User: The target is the FAD assembly factor SdhE from an unclassified Candidatus Pelagibacter, possibly just one domain of it, and the binder is an antibody Fv.

Target sequence: MNEISILKKKIIYIAQHRGIKEMDILLSEFVKKYLDELTSIELNDLYEFLQHNDNNIFDWYNNKISLPSNSITSRLKNFKI

Starting binder: VH: EVQLQQSGAELVKPGASVKLSCTASGFTLIGYYVHWVKQRPEKGLEWIGRIHMGDGTTKYDPKFQDKATITADTSSNTAYLQLSSLTSEDTAVYYCAGQLDEKFQYWGQGTTLTVSS VL: DIQMTQSPASLSASVGETVTITCRASGNVFALLAWYQQKQGKSPQLLVYNGNNLLDGVPSRFSGSGSGTQYSLKINSLQPEDFGSYYCQHLFGFPFTFGGGTKLEIK

Where does the antibody sit?

Advisor: It covers helical stretches of the target from Glu3 to Lys10 and Ser40 to Glu48, plus the loop from Ser69 to Ser71. Numbering is sequential along each chain; antibody residues are marked heavy or light, and unmarked ones are the target's. Every structure and outcome here is computed, with no binding measurements behind it.

User: Heavy Arg50, in CDR-H2, forms a salt bridge with Asp45. What does heavy Arg50Tyr do?

Advisor: It ranks better and becomes the reference, the design to beat. The tyrosine only grazes Ile41 and Asp45, but heavy Lys59 gains a salt bridge with Glu48 and light Phe96 settles against Ile41. Light Asn50 loses its hydrogen bond to Ser40, and light Phe94 loosens from Glu48. The benefit may come from this rearrangement.

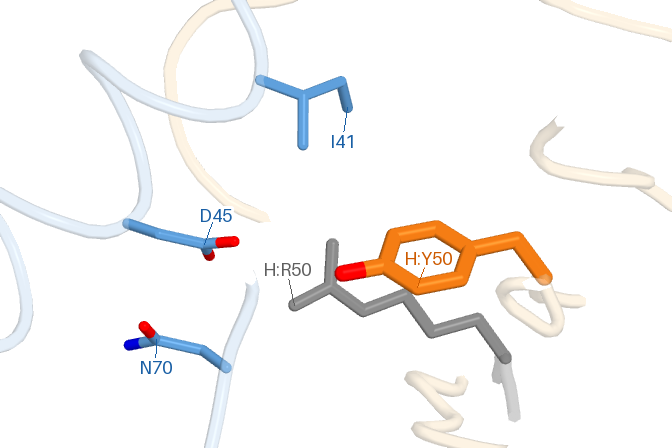
Heavy Arg50Tyr near Ile41, Asp45 and Asn70, with the old side chain gray, the new one orange and target residues blue. Dashes in these pictures mark polar contacts in a single prediction; the discussion ignores those that don't recur across predictions.

User: Light Phe30, in CDR-L1, rests against Ile6 and Leu7. How about light Phe30His?

Advisor: Predicted affinity falls sharply, and the complex cannot be placed reliably. A smaller, more polar ring probably suits this hydrophobic patch poorly.

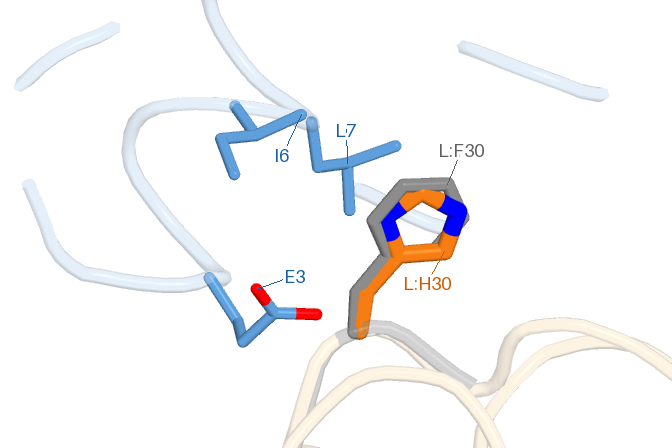
Light Phe30His with Glu3, Ile6 and Leu7.

User: What about heavy Thr57Ser + light Phe94Asn? The threonine brushes Ser69 and Asn70, the phenylalanine Asp45 and Glu48.

Advisor: Computed binding goes up, and both are kept. Heavy Ser57 lightly touches Asn70 and Ser71, and light Asn94 grazes Glu48. Hydrogen bonds appear elsewhere: heavy Tyr50 to the Ser71 backbone, the heavy Thr58 backbone to Ser69, and heavy Glu102 to the Ser40 backbone. Smaller side chains may allow closer seating, though this variant cannot apportion the credit.

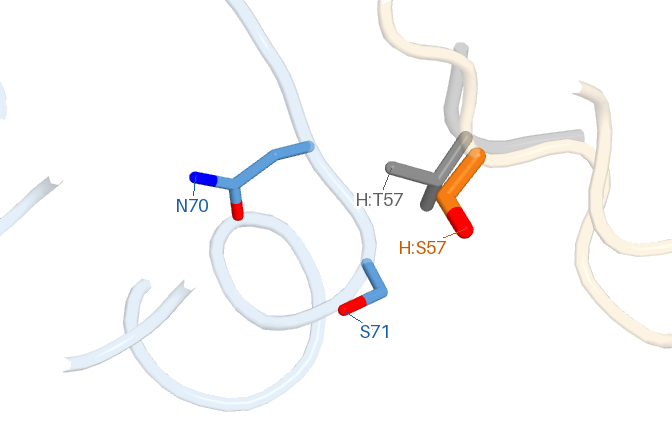
Heavy Thr57Ser beside Asn70 and Ser71.

User: Heavy Leu100, in CDR-H3, has no consistent contact with the target. Does heavy Leu100Lys matter?

Advisor: It ranks about the same, so the reference stands. The lysine doesn't engage the target either.

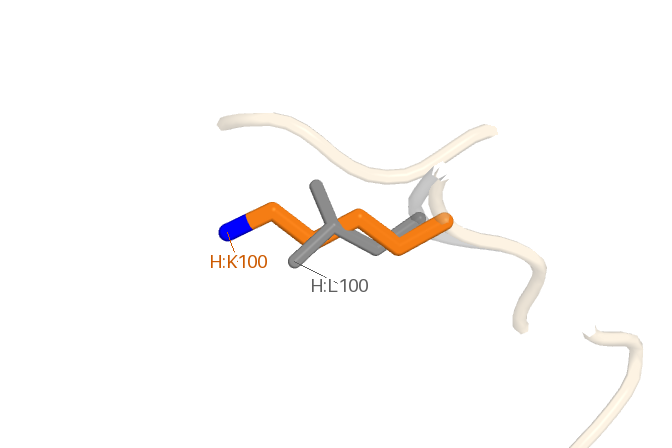
Heavy Leu100Lys, with no target residue close enough to draw.

User: Heavy Lys59 makes salt bridges with Asp45 and Glu48 and lies against Asn70. What happens with heavy Lys59Gly?

Advisor: Computed binding goes down steeply, with no dependable pose. Glycine offers neither charge nor reach, so the acidic pair presumably loses an important partner.

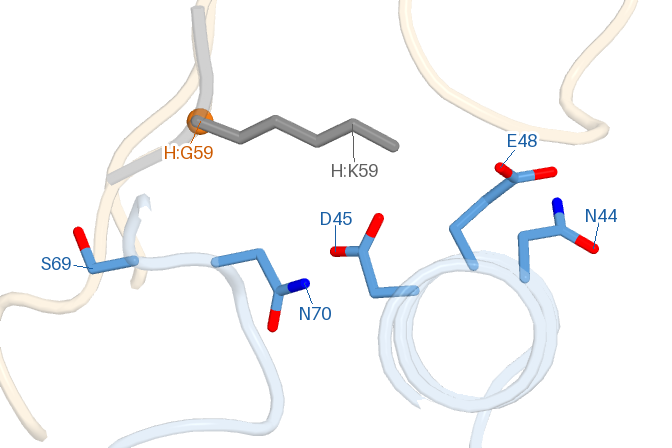
Heavy Lys59Gly with Asn44, Asp45, Glu48, Ser69 and Asn70.

User: And heavy Leu100Lys + light Val29Ile? Neither old residue keeps contact with the target.

Advisor: The pair is computed to be favorable and joins the reference. Both positions remain off the interface, yet heavy Phe104 now meets Ile41 and light Leu32 meets Ser40, while light Phe92 leaves Leu7. Since the lysine alone was neutral, the isoleucine or the combination seems responsible, perhaps by adjusting loop shape.

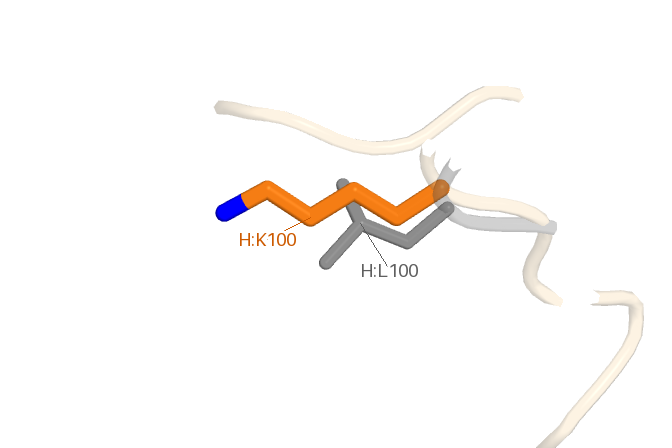
Heavy Leu100Lys, with no target residue within drawing range.

User: Light Leu32 sits against Ile4 and Ser40, and light Asn50 again hydrogen-bonds to Ser40. How does light Leu32Glu + light Asn50Asp fare?

Advisor: It ranks far worse and has no trustworthy pose. Burying new negative charges near Ile4 and an already acidic surface is probably costly, but either substitution could dominate.

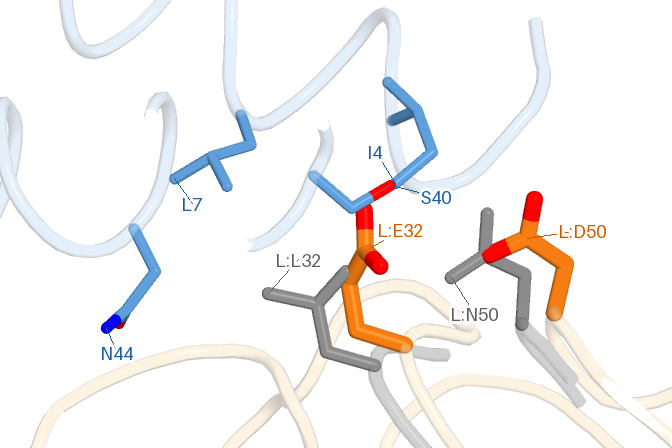
Light Leu32Glu + light Asn50Asp with Ile4, Leu7, Ser40 and Asn44.

User: Light Leu91, in CDR-L3, just reaches Asn44. What does light Leu91Phe give?

Advisor: Predicted affinity rises, making this the reference. The ring lies against Ile41, alongside light Phe96 and heavy Phe104, and likely buries that hydrophobic side chain more fully.

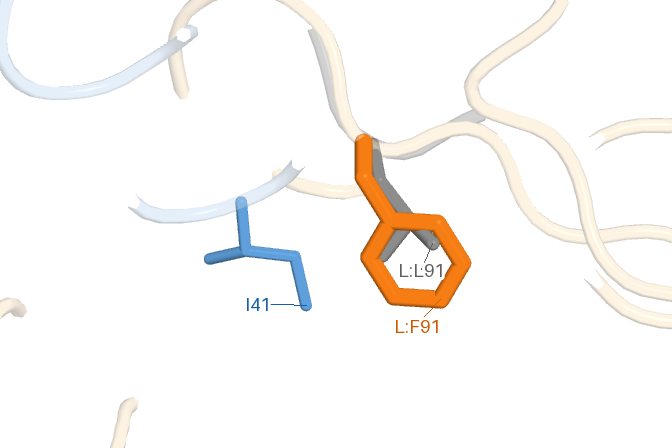
Light Leu91Phe beside Ile41.

User: Heavy Tyr50 now hydrogen-bonds to Asp45 and the Ser71 backbone, and leans on Ser71. What about the reversal, heavy Tyr50Arg?

Advisor: It is computed to be unfavorable, so tyrosine stays. Arginine restores the Asp45 salt bridge, heavy Ser57 meets Ser69, and the light Phe91 backbone bonds to Asn44. However, heavy Tyr33 loses its contacts with Glu42 and Ser71. Tyrosine apparently supports a network worth more than that salt bridge.

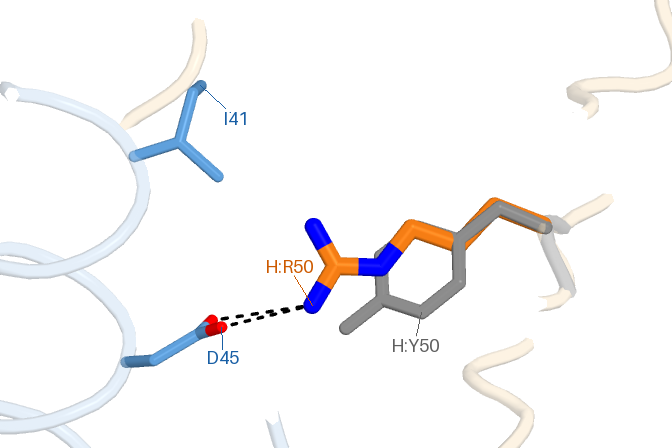
Heavy Tyr50Arg with Ile41 and Asp45.

User: Heavy Ser57 skims Asn70, Ser71 and Ser74. Heavy Thr58 hydrogen-bonds to Ser69 through backbone and side chain, and to Asn70 backbone to backbone. What of heavy Ser57Gly + heavy Thr58Asn?

Advisor: Computed binding is essentially unchanged, and neither is adopted. The glycine grazes Asn70, while the asparagine keeps the Ser69 bonds but not the Asn70 one. Preserving the hold on Ser69 may be enough.

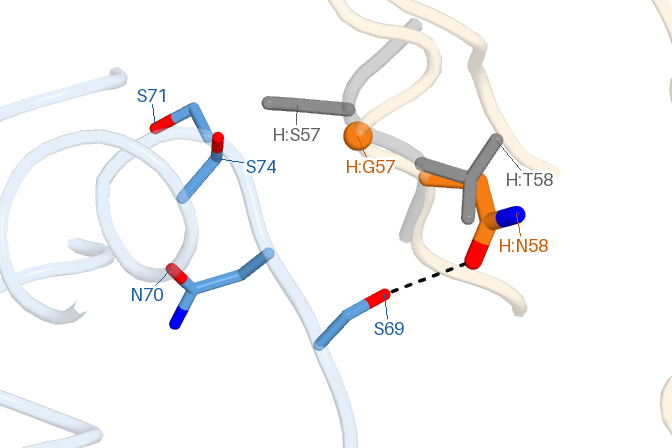
Heavy Ser57Gly + heavy Thr58Asn with Ser69, Asn70, Ser71 and Ser74.

User: Light Asn94 makes only glancing contact with Glu48. What does light Asn94Phe do?

Advisor: Predicted affinity falls a long way. The ring merely brushes Asn44, Asp45 and Glu48. Heavy Tyr33 trades Glu42 and Ser71 for Ile41, and new contacts from light Phe91 to Asn44 and light Phe92 to Leu7 don't compensate. A bulky hydrophobe seems ill suited to this acidic edge, suggesting that asparagine contributed to the earlier gain.

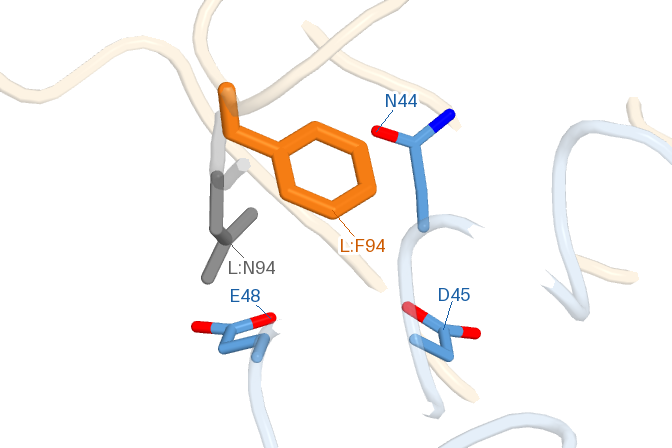
Light Asn94Phe near Asn44, Asp45 and Glu48.

User: Heavy Tyr33, in CDR-H1, hydrogen-bonds to Glu42 and nestles against it and Ser71, while light Phe91 covers Ile41. How about heavy Tyr33His + light Phe91Asn?

Advisor: That ranks much worse. The histidine contacts Ile41 instead, and the asparagine disengages. Heavy Tyr50 also shifts to Ile41, giving up Asp45 and Ser71, while light Phe92 regains Leu7. Polar bonding and hydrophobic cover change together, so neither substitution can be singled out.

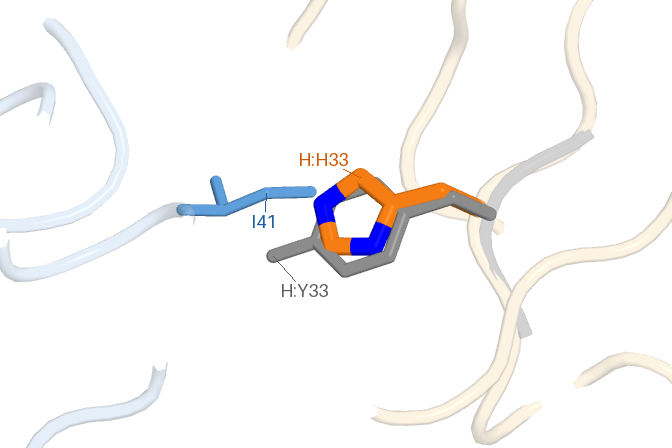
Heavy Tyr33His beside Ile41.

User: Heavy Ile30 has no lasting target contact. What follows from heavy Ile30Asp?

Advisor: Predicted affinity holds level, and the reference is retained. Light Phe92 picks up Leu7, but the aspartate stays clear of the target, which probably explains why its charge is tolerated.

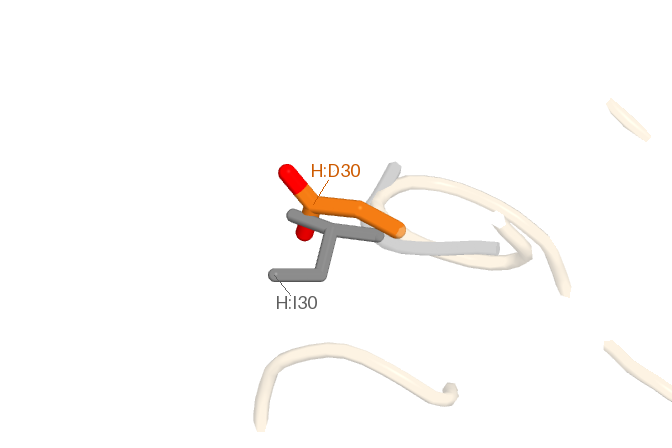
Heavy Ile30Asp, with no target residue near enough to show.

User: Light Phe30 now spans Glu3, Ile6, Leu7 and Lys10, and light Ala31 touches Glu3. What about light Phe30Ala + light Ala31Asp?

Advisor: The pair is computed to be strongly unfavorable. The new alanine scarcely reaches Glu3 and Ile4. The aspartate lies against Glu3 and bonds to its backbone, while heavy Thr58 loses a bond to Ser69. Given the histidine result, losing phenylalanine is the likely cause, though placing an acid beside Glu3 may contribute.

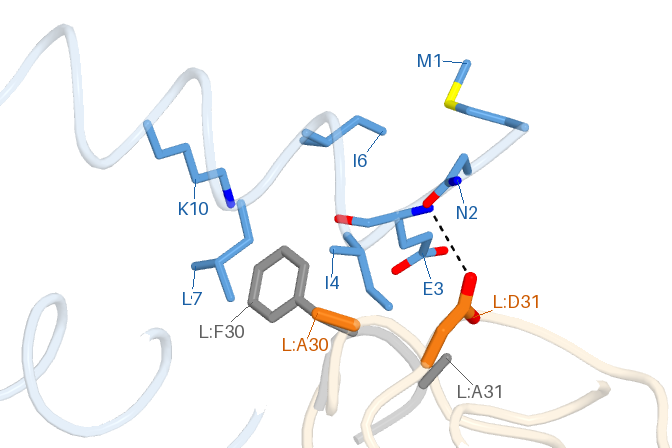
Light Phe30Ala + light Ala31Asp with target residues including Glu3, Ile4, Ile6, Leu7 and Lys10.

User: Heavy Ser57 skims Asn70, Ser71 and Ser74, and heavy Lys59 pairs with Asp45 and Glu48 while touching Asn70. How does heavy Ser57Arg + heavy Lys59Phe do?

Advisor: Computed binding goes down heavily, leaving the pose unresolved. As with glycine, removing the lysine sacrifices its salt bridges. Arginine might also crowd the target loop, but its effect isn't isolated.

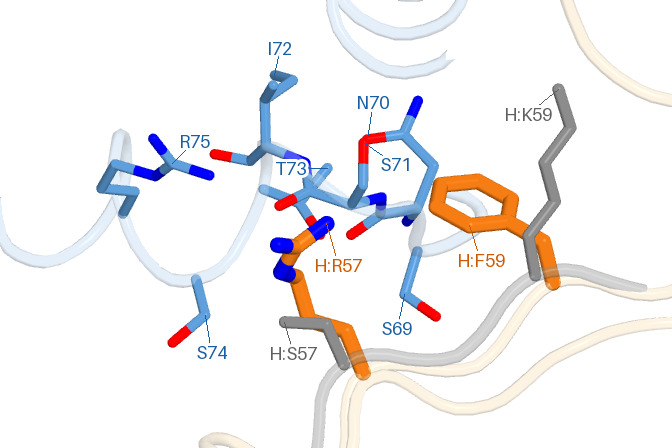
Heavy Ser57Arg + heavy Lys59Phe with target residues Ser69 through Arg75.

User: Which design is best overall?

Advisor: The one carrying heavy Arg50Tyr + Thr57Ser + Leu100Lys and light Val29Ile + Leu91Phe + Phe94Asn. It ranks far better than the start, with a confidently predicted interface.

Final sequence: VH: EVQLQQSGAELVKPGASVKLSCTASGFTLIGYYVHWVKQRPEKGLEWIGYIHMGDGSTKYDPKFQDKATITADTSSNTAYLQLSSLTSEDTAVYYCAGQKDEKFQYWGQGTTLTVSS VL: DIQMTQSPASLSASVGETVTITCRASGNIFALLAWYQQKQGKSPQLLVYNGNNLLDGVPSRFSGSGSGTQYSLKINSLQPEDFGSYYCQHFFGNPFTFGGGTKLEIK

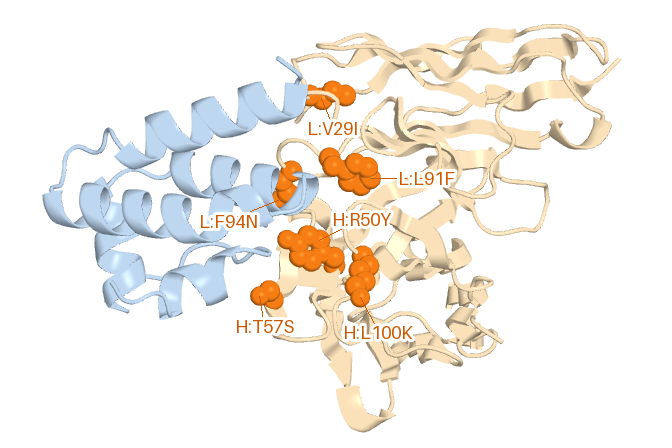
The final complex, with the target pale blue, the binder pale orange and side chains that differ from the start as orange spheres.

User: So what does this target want from a binder?

Advisor: The predictions favor aromatic cover on two hydrophobic patches: light Phe30 over Ile6 and Leu7, and light Phe91, light Phe96 and heavy Phe104 around Ile41. They favor lysine at heavy 59 for Asp45 and Glu48, and tyrosines at heavy 33 and 50 to link Glu42, Asp45 and Ser71. Heavy 58 holds Ser69 with threonine or asparagine, and heavy Glu102 bonds to Ser40. Small residues appear to suit heavy 57, and polar asparagine suits light 94.

They disfavor replacing light Phe30 or heavy Lys59, arginine at heavy 50, phenylalanine at light 94, and acids together at light 32 and 50. New charges are tolerated at heavy 30 and 100, away from the target.